The target was a phospholipid/glycerol acyltransferase domain-containing protein from Pseudomonadota, possibly a single domain of it, with the sequence: MFRYLVNKFIKLDYVKDLYKEKYDELKQTHNFWAKVLEYLKITYSVNSLENIPDKGPVIIVSNHPFGLLDGLIISSIVSNIRNDYRILINQEITQIDLIKKYLLPIKFSEITEDIKNNIKSKKNAIKFVNDGGLLILFPSGEVATSKFIFDEPKERNWKPLVGSIIKKTDCKIIPVYFKGKNSFLFQAIGFLSDPLRRVLFIRELLNKSKNNFSLKIGKSINSKKFIDWNNSRVADYLKKQVLELN

The starting binder was a nanobody with the sequence: EVQLVESGGGLVQPGGSLRLSCAASGFRFKAFFLSWVRQAPGKGLEWIGRILGPDNILYNPSLKSLVTISRDNSKNTLYLQMNSLRAEDTATYYCAREKELTMRYDGNIDELAYWGQGTTVTVSS

Computed backbone of the complex, before any changes:
Amino acid sequence: MFRYLVNKFIKLDYVKDLYKEKYDELKQTHNFWAKVLEYLKITYSVNSLENIPDKGPVIIVSNHPFGLLDGLIISSIVSNIRNDYRILINQEITQIDLIKKYLLPIKFSEITEDIKNNIKSKKNAIKFVNDGGLLILFPSGEVATSKFIFDEPKERNWKPLVGSIIKKTDCKIIPVYFKGKNSFLFQAIGFLSDPLRRVLFIRELLNKSKNNFSLKIGKSINSKKFIDWNNSRVADYLKKQVLELN
Amino acid sequence: EVQLVESGGGLVQPGGSLRLSCAASGFRFKAFFLSWVRQAPGKGLEWIGRILGPDNILYNPSLKSLVTISRDNSKNTLYLQMNSLRAEDTATYYCAREKELTMRYDGNIDELAYWGQGTTVTVSS
């Protein structure tokens, strides 16, 4: 009942209906993500695109201020450069069949079944990168929020998982920074309920169709730098490198 | 150094067809939107369209039925196919690139930072 009402209210059904309507067109497209951004009228600009290699092992790490939009934009950009990429993301999106081949699902929970599945996804991610692929990940595991109403949203602490993946790879790490903050209304709802906040990410993305988003791509960092670091130190360092692109 | 060089202009009769080319160098061609813009004698600049890939092409609505934009990333070449040409299509045609990658859904000429020298198309009997 609640998820149905929130889904209807936030226009999640609109996105699903649009997907069904456009399915044959989307199936024919090279860059699915760019087509979705176009339908939603989402615009962006990006600095230093040349810093993303067009081949070889790469891990992109990014802050997460706008939820699903962050993944759409980065994936759209990467899709124009190379096709050998995967996204480490929340399992809810895996129901979209046309993008399933690009997804490595992960759940941010403490349920034993999910912990076991995350170990498998971590191993798959490491192998994919070491085989020469590009991995996109958002190490916070959730959208940037504020602790108190009216406070400016902050990037959450990054999970040690990013360190455990990176230290097992030989790759270039590319920091990406999304400029800006989610809306004040979104922050206010976030103090009321975590489940409601997560569903409202989709509504906030659809309401962003009038805005130009800005992102910066930093210079590569060699993964071997971190061979003797603990996982949390890696996560903290990379979070700092991303946020300092501002 | 970003370079854009148009070619393929010339004299064509009304109702005819012409394909313009733009050779690009000095940047990662496939990573940027490329635009066609034209300027008729004594007139301002008129945006024709822009392309990133085959799935991301935007046209000026008034010209959409007359033109097709394409690109060949293996040749670093942008194309403009024009059909059913009219006298009012007489113009200098330019290819152009933005300074940054910008995803937009309008014809924003002000964002175009790198321009070719242009190629002239004359539509006359």

The site centred on a target strand running from Thr43 to Asn47, with its flanking loops and nearby helical residues, including Leu37, Glu38, Leu49, Glu50, Asn80 and Ile81. The nanobody's CDR3 lay along the strand and paired with it through backbone hydrogen bonds. CDR1 met the target around Leu49, Glu50 and Ile81, while CDR2 reached Asn80 and the loop around His30. Residues are numbered sequentially along each chain, without an antibody numbering scheme. Nothing was measured in the laboratory: all structures and effects on binding were computed predictions.

The first variant carried Leu101Phe in CDR3. The binder's leucine had rested against target Val46 and Leu49, with its backbone hydrogen-bonded to that of Val46. The predicted effect was positive, and the variant became the running best. Phenylalanine preserved these contacts and also reached target Tyr44, although binder Asp55 lost a hydrogen bond to the backbone of target Asn31. The larger ring probably covered this hydrophobic patch more fully.

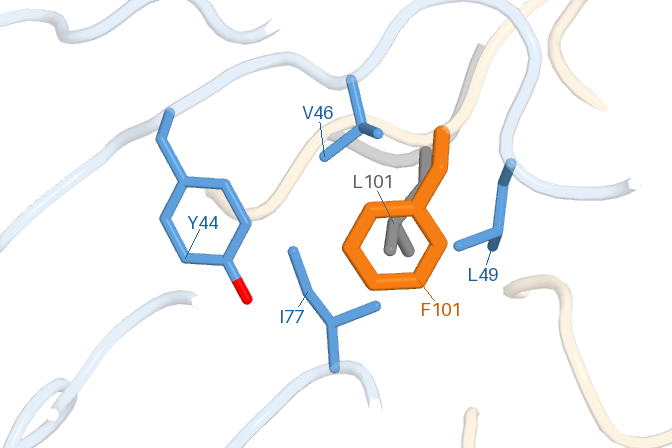
Leu101Phe, with the old side chain in gray, the new one in orange, and target Tyr44, Val46, Leu49 and Ile77 in blue. Dashes in these pictures mark polar contacts in a single prediction; a bond that most other predictions lack is treated as absent in the text.

Asp55Glu lengthened an acidic side chain in CDR2. The aspartate had touched target Thr29 and formed hydrogen bonds with the His30 backbone and, through its own backbone, with Lys35. This variant was a poorer predicted binder than the running best and was set aside. Glutamate still engaged Thr29 and His30, but the Lys35 bond disappeared, as did one between binder Glu100 and the backbone of target Ser48. The extra methylene may have shifted how the loops sat.

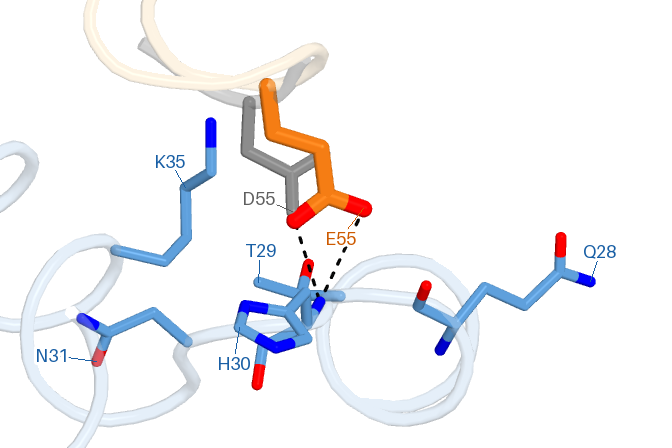
Asp55Glu beside target Thr29, His30, Asn31 and Lys35.

In CDR3, Glu100Tyr replaced a residue that lay against target Asn47 and hydrogen-bonded to the Ser48 backbone. The variant scored far below the running best. Tyrosine only grazed Val46 and Asn47 and made no bond to Ser48, though binder Asp55 regained its bond to target Asn31. A rigid, bulky ring seemed ill suited to this polar end of the strand.

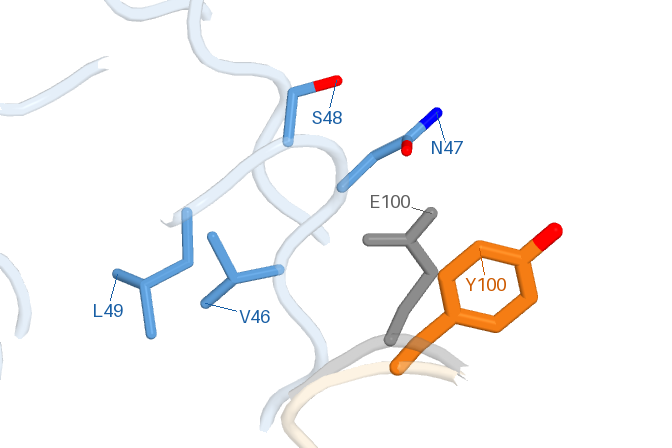
Glu100Tyr with target Val46, Asn47, Ser48 and Leu49.

Met103Trp altered a CDR3 residue that met target Tyr44 through both side-chain packing and a bond between backbones. The mutation was expected to help and was carried forward alongside Phe101. Tryptophan held both interactions and extended to Ala34 on the target helix, while binder Asp55 gained a hydrogen bond to target Thr29. The broad indole plausibly filled space between helix and strand that methionine had left open.

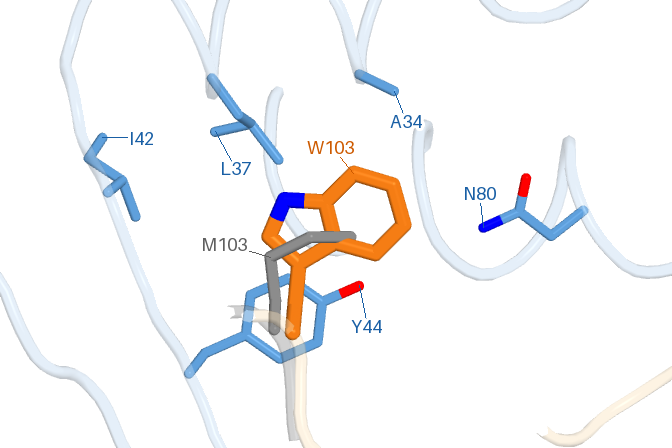
Met103Trp among target Ala34, Leu37, Ile42, Tyr44 and Asn80.

Trp103Tyr then put a different aromatic residue where tryptophan had spanned target Ala34 and Tyr44. The predicted effect was strongly negative, so tryptophan stayed. Tyrosine touched the same residues, kept the backbone pairing and even added a hydrogen bond to the Ala34 backbone, while binder Phe32 lost contact with target Glu50. These contacts did not readily explain so large a drop. The smaller ring may have filled the space less well, or its hydroxyl may have been costly to remove from water.

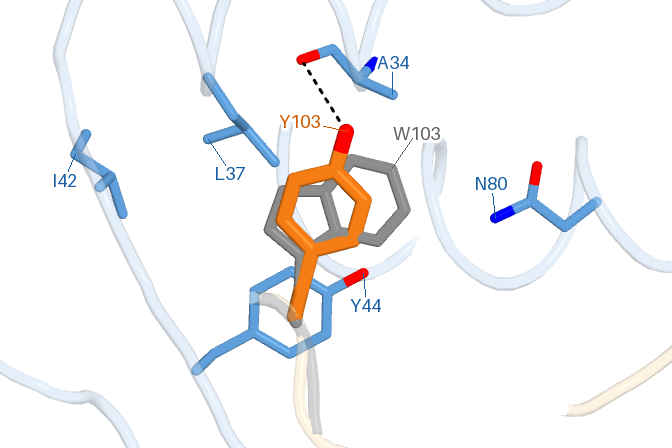
Trp103Tyr among target Ala34, Leu37, Ile42, Tyr44 and Asn80.

In CDR1, Lys30Ser replaced a lysine that hydrogen-bonded to the backbone of target Ile81. The variant scored about level with the running best and was not adopted. Serine lost the bond and only brushed target Asn80, which suggested that the bond had been worth little, as is common where water can take a partner's place.

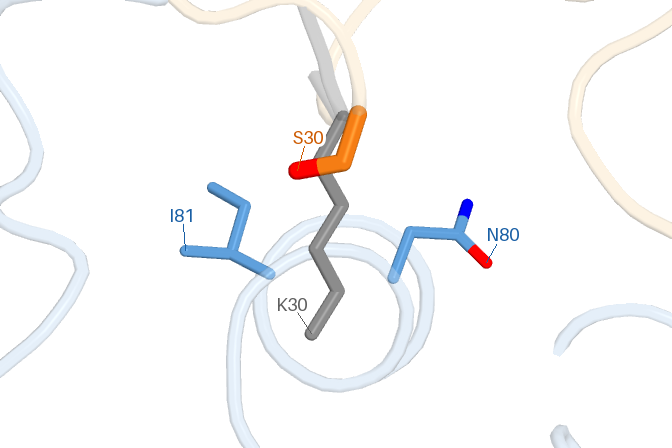
Lys30Ser near target Asn80 and Ile81.

The neighbouring mutation, Ala31Ile, enlarged a binder residue that was in only marginal contact with target Leu49. The result was a better predicted binder, and the running best now carried Ile31, Phe101 and Trp103. Isoleucine settled against both Leu49 and Glu50. Elsewhere, binder Phe32 lost its contact with target Glu50, and binder Glu100 came close to the like charge of that residue. The added nonpolar packing apparently outweighed any cost of these changes.

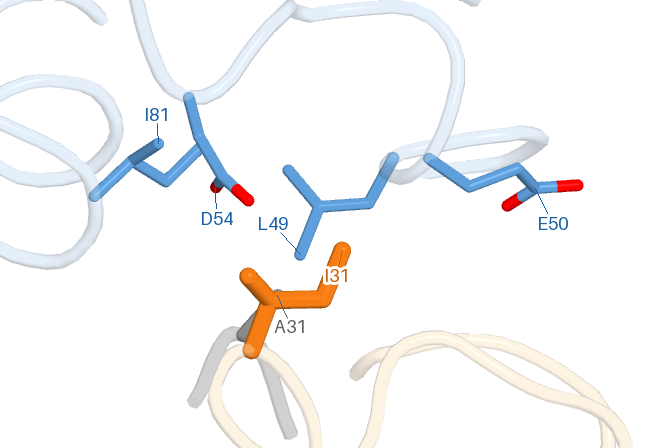
Ala31Ile with target Leu49, Glu50, Asp54 and Ile81.

Leu52Ser placed a small polar residue in CDR2, where leucine had leaned on target Asn80. It was expected to hurt considerably and was not kept. Serine scarcely reached Asn80, and binder Tyr105 lost its hydrogen bonds to the backbones of target Leu37 and Glu38. A new contact between binder Arg104 and target Thr43, and relief of the like-charge pairing at binder Glu100, did not compensate. The leucine's bulk may have helped to seat CDR3 as well as covering Asn80.

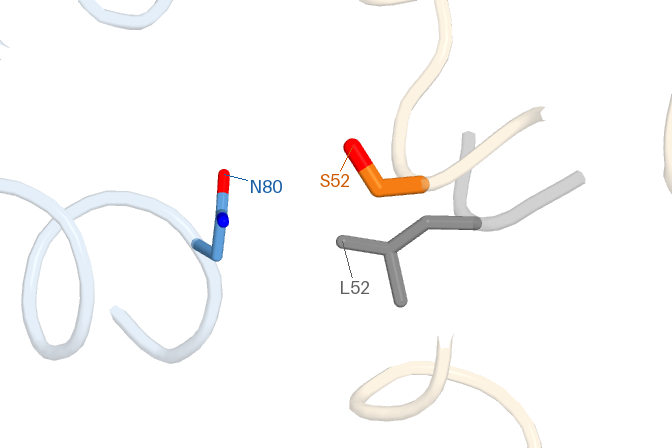
Leu52Ser beside target Asn80.

Lys30Ala trimmed the CDR1 lysine, which in the running best now only skimmed target Ile81. The predicted effect was neutral, and lysine was retained. Alanine made no lasting contact with the target, while binder Ile31 gained packing against Ile81. Neither the length nor the charge of the lysine appeared to matter much.

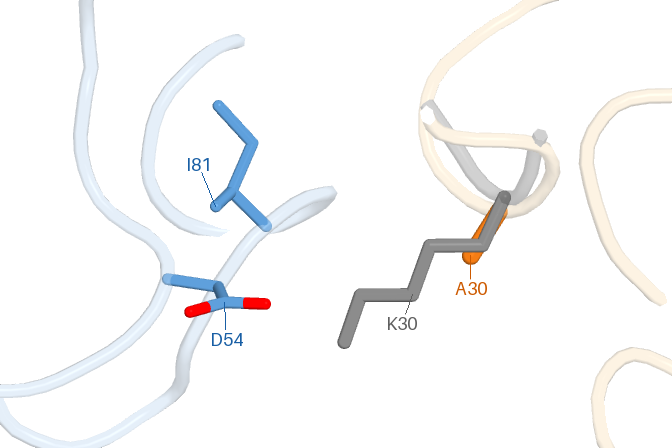
Lys30Ala near target Asp54 and Ile81.

Lys99Pro changed a CDR3 residue that had no persistent contact with the target. Predicted binding was essentially unchanged, and the running best stood. Proline was equally detached. Because proline restricts the backbone and lacks an amide hydrogen, the loop probably needed neither much flexibility nor a backbone donor at this point.

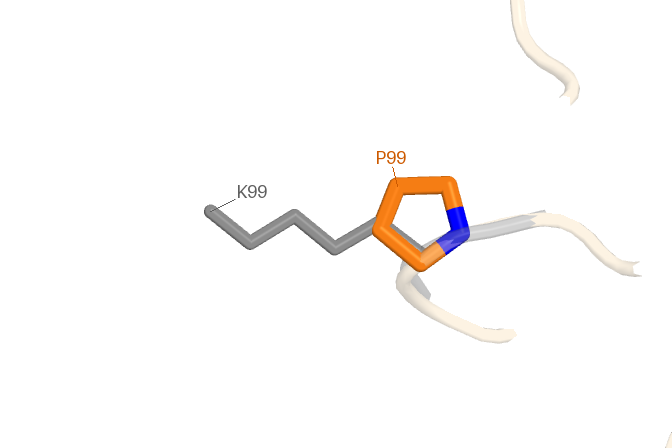
Lys99Pro, with no target residue near enough to be drawn.

Phe101Lys introduced a charge where the binder's ring had covered target Tyr44, Val46 and Leu49 and its backbone had paired with Val46. This variant was a much poorer predicted binder. Lysine gave up all of those interactions and lay against Asn47 instead. Binder Glu100 lost its hold on target Asn47 and Ser48, and binder Trp103 parted from target Ala34, although Asp55 in CDR2 gained contacts around target His30. The hydrophobic patch presumably could not accommodate a charge, and the interface rearranged in response.

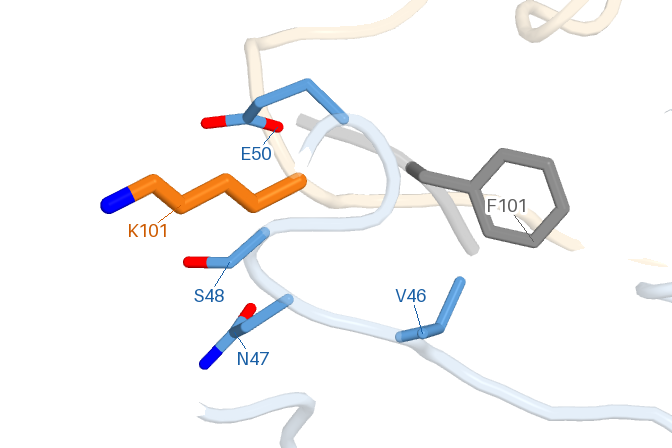
Phe101Lys, with the old binder laid onto the new pose, beside target Val46, Asn47, Ser48 and Glu50.

Phe101Val put a small, branched hydrocarbon in place of the same ring on target Tyr44, Val46 and Leu49. It scored below the running best. Valine maintained the backbone bond and the packing with Val46 and Leu49 but fell short of Tyr44. The loss came even though binder Glu100 was no longer close to target Glu50, suggesting that position 101 needed size as well as hydrophobicity.

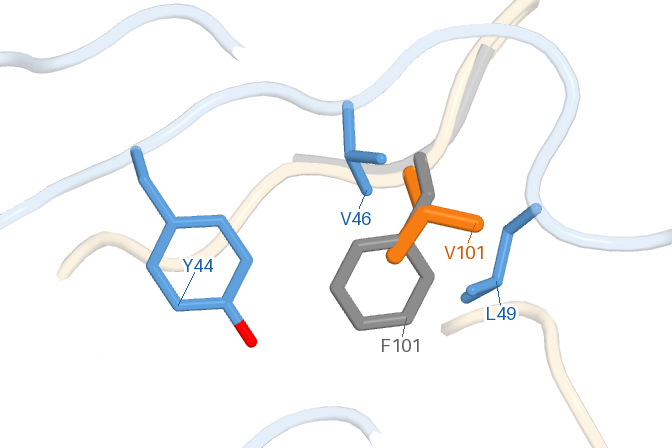
Phe101Val against target Tyr44, Val46 and Leu49.

Glu100Arg reversed the charge of the binder residue that touched target Asn47, bonded to the Ser48 backbone and sat near Glu50. The mutation was expected neither to help nor to hurt, and glutamate remained. Arginine lay against target Ser45 and hydrogen-bonded to Asn47. One set of polar contacts seemed to substitute for another, with the sign of the charge counting for little.

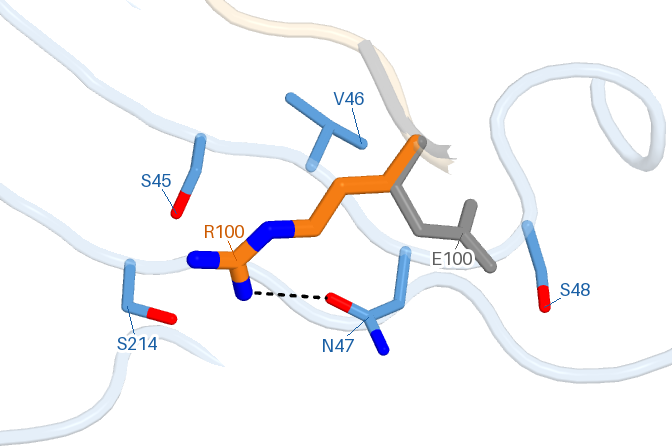
Glu100Arg with target Ser45, Val46, Asn47 and Ser48.

With Lys30Val, a branched nonpolar residue replaced the binder lysine and its glancing contact with target Ile81. The variant scored on a par with the running best, which was kept. Valine found no stable partner on the target. Together with the serine and alanine variants, this suggested that position 30 lay at the margin of the interface.

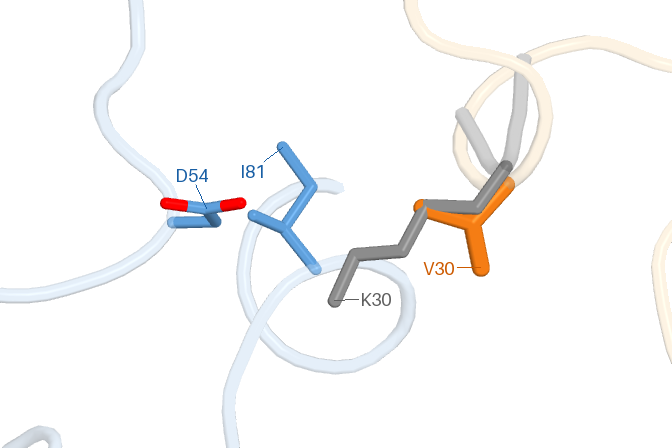
Lys30Val near target Asp54 and Ile81.

Glu100Asn substituted a shorter, neutral amide for the glutamate that engaged target Asn47 and Ser48. The predicted effect was negligible, and the mutation was not carried forward. Asparagine both touched Asn47 and hydrogen-bonded to it, without the bond to Ser48. Glutamate, arginine and asparagine all engaged Asn47 whereas tyrosine hardly did, so that contact may have been what the position required.

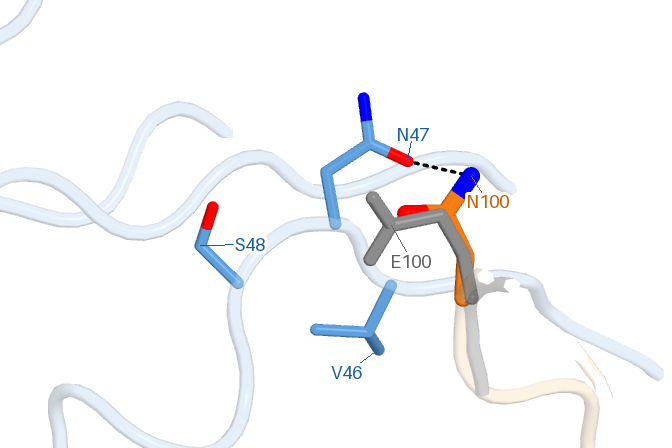
Glu100Asn with target Val46, Asn47 and Ser48.

Phe101Leu restored the starting residue in place of the ring on target Tyr44, Val46 and Leu49, now in a binder containing Ile31 and Trp103. The variant scored far below the running best. Leucine nevertheless touched the same residues and kept the backbone bond to Val46, while binder Lys30 and Asp55 gained contacts with target Ile81 and Thr29, respectively. The contacts alone therefore did not account for the loss. A flat aromatic face may have fitted the patch more closely, in keeping with the earlier comparison of these side chains.

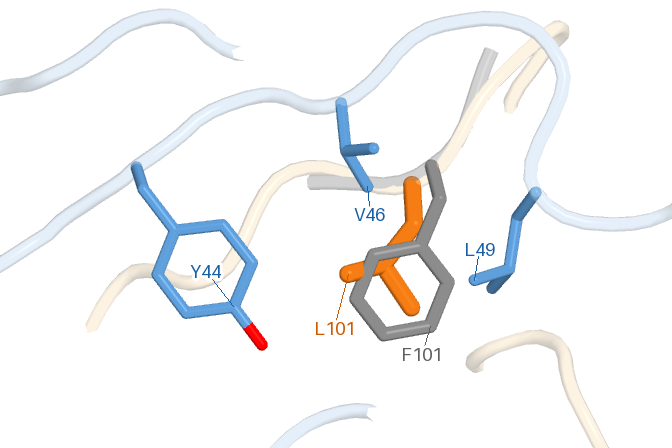
Phe101Leu against target Tyr44, Val46 and Leu49.

Arg104Ser shortened a CDR3 residue that made only slight contact with target Thr43. It was neither a better nor a poorer predicted binder, and arginine stayed. Serine touched Thr43 just as lightly, so the long, charged side chain probably contributed little, despite lying between the closely engaged Trp103 and Tyr105 of the binder.

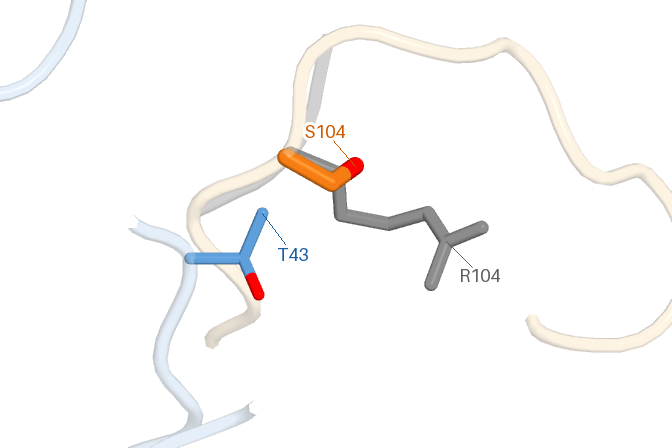
Arg104Ser beside target Thr43.

The best design overall was Ala31Ile/Leu101Phe/Met103Trp, a far better predicted binder than the starting nanobody, with a confidently modelled interface. Its sequence was: EVQLVESGGGLVQPGGSLRLSCAASGFRFKIFFLSWVRQAPGKGLEWIGRILGPDNILYNPSLKSLVTISRDNSKNTLYLQMNSLRAEDTATYYCAREKEFTWRYDGNIDELAYWGQGTTVTVSS

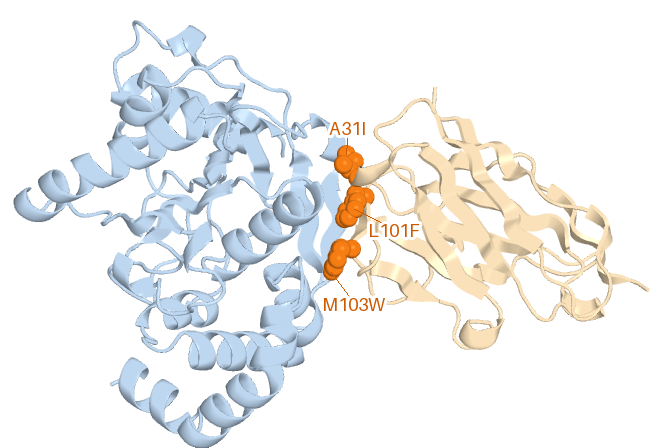
The whole final complex, with the target in pale blue, the binder in pale orange and the side chains that differ from the start as orange spheres.

Against this target, the predictions favored a CDR3 that paired its backbone with target Tyr44 and Val46 and covered the adjoining nonpolar surface with large aromatic side chains. Among the residues tried, this meant phenylalanine at binder position 101, over target Tyr44, Val46 and Leu49, and tryptophan at 103, between target Ala34 and Tyr44. They also favored aliphatic bulk in the other loops, with binder Ile31 on target Leu49 and Glu50 and binder Leu52 on target Asn80. Binder Arg28 hydrogen-bonded to the target backbone at Glu50 and Ile52, and binder Tyr105 did so at Leu37, Glu38 and Ile42, but neither was varied, so their importance went untested.

Binder position 100 accepted flexible or small polar residues that engaged target Asn47, whatever their charge, and positions 30, 99 and 104 were indifferent to the substitutions made. The predictions disfavored lysine or a smaller aliphatic residue at 101, tyrosine at 100 or 103, serine at 52, and glutamate in place of aspartate at 55. Overall, they favored well-fitted hydrophobic packing around the paired backbones over added polar contacts.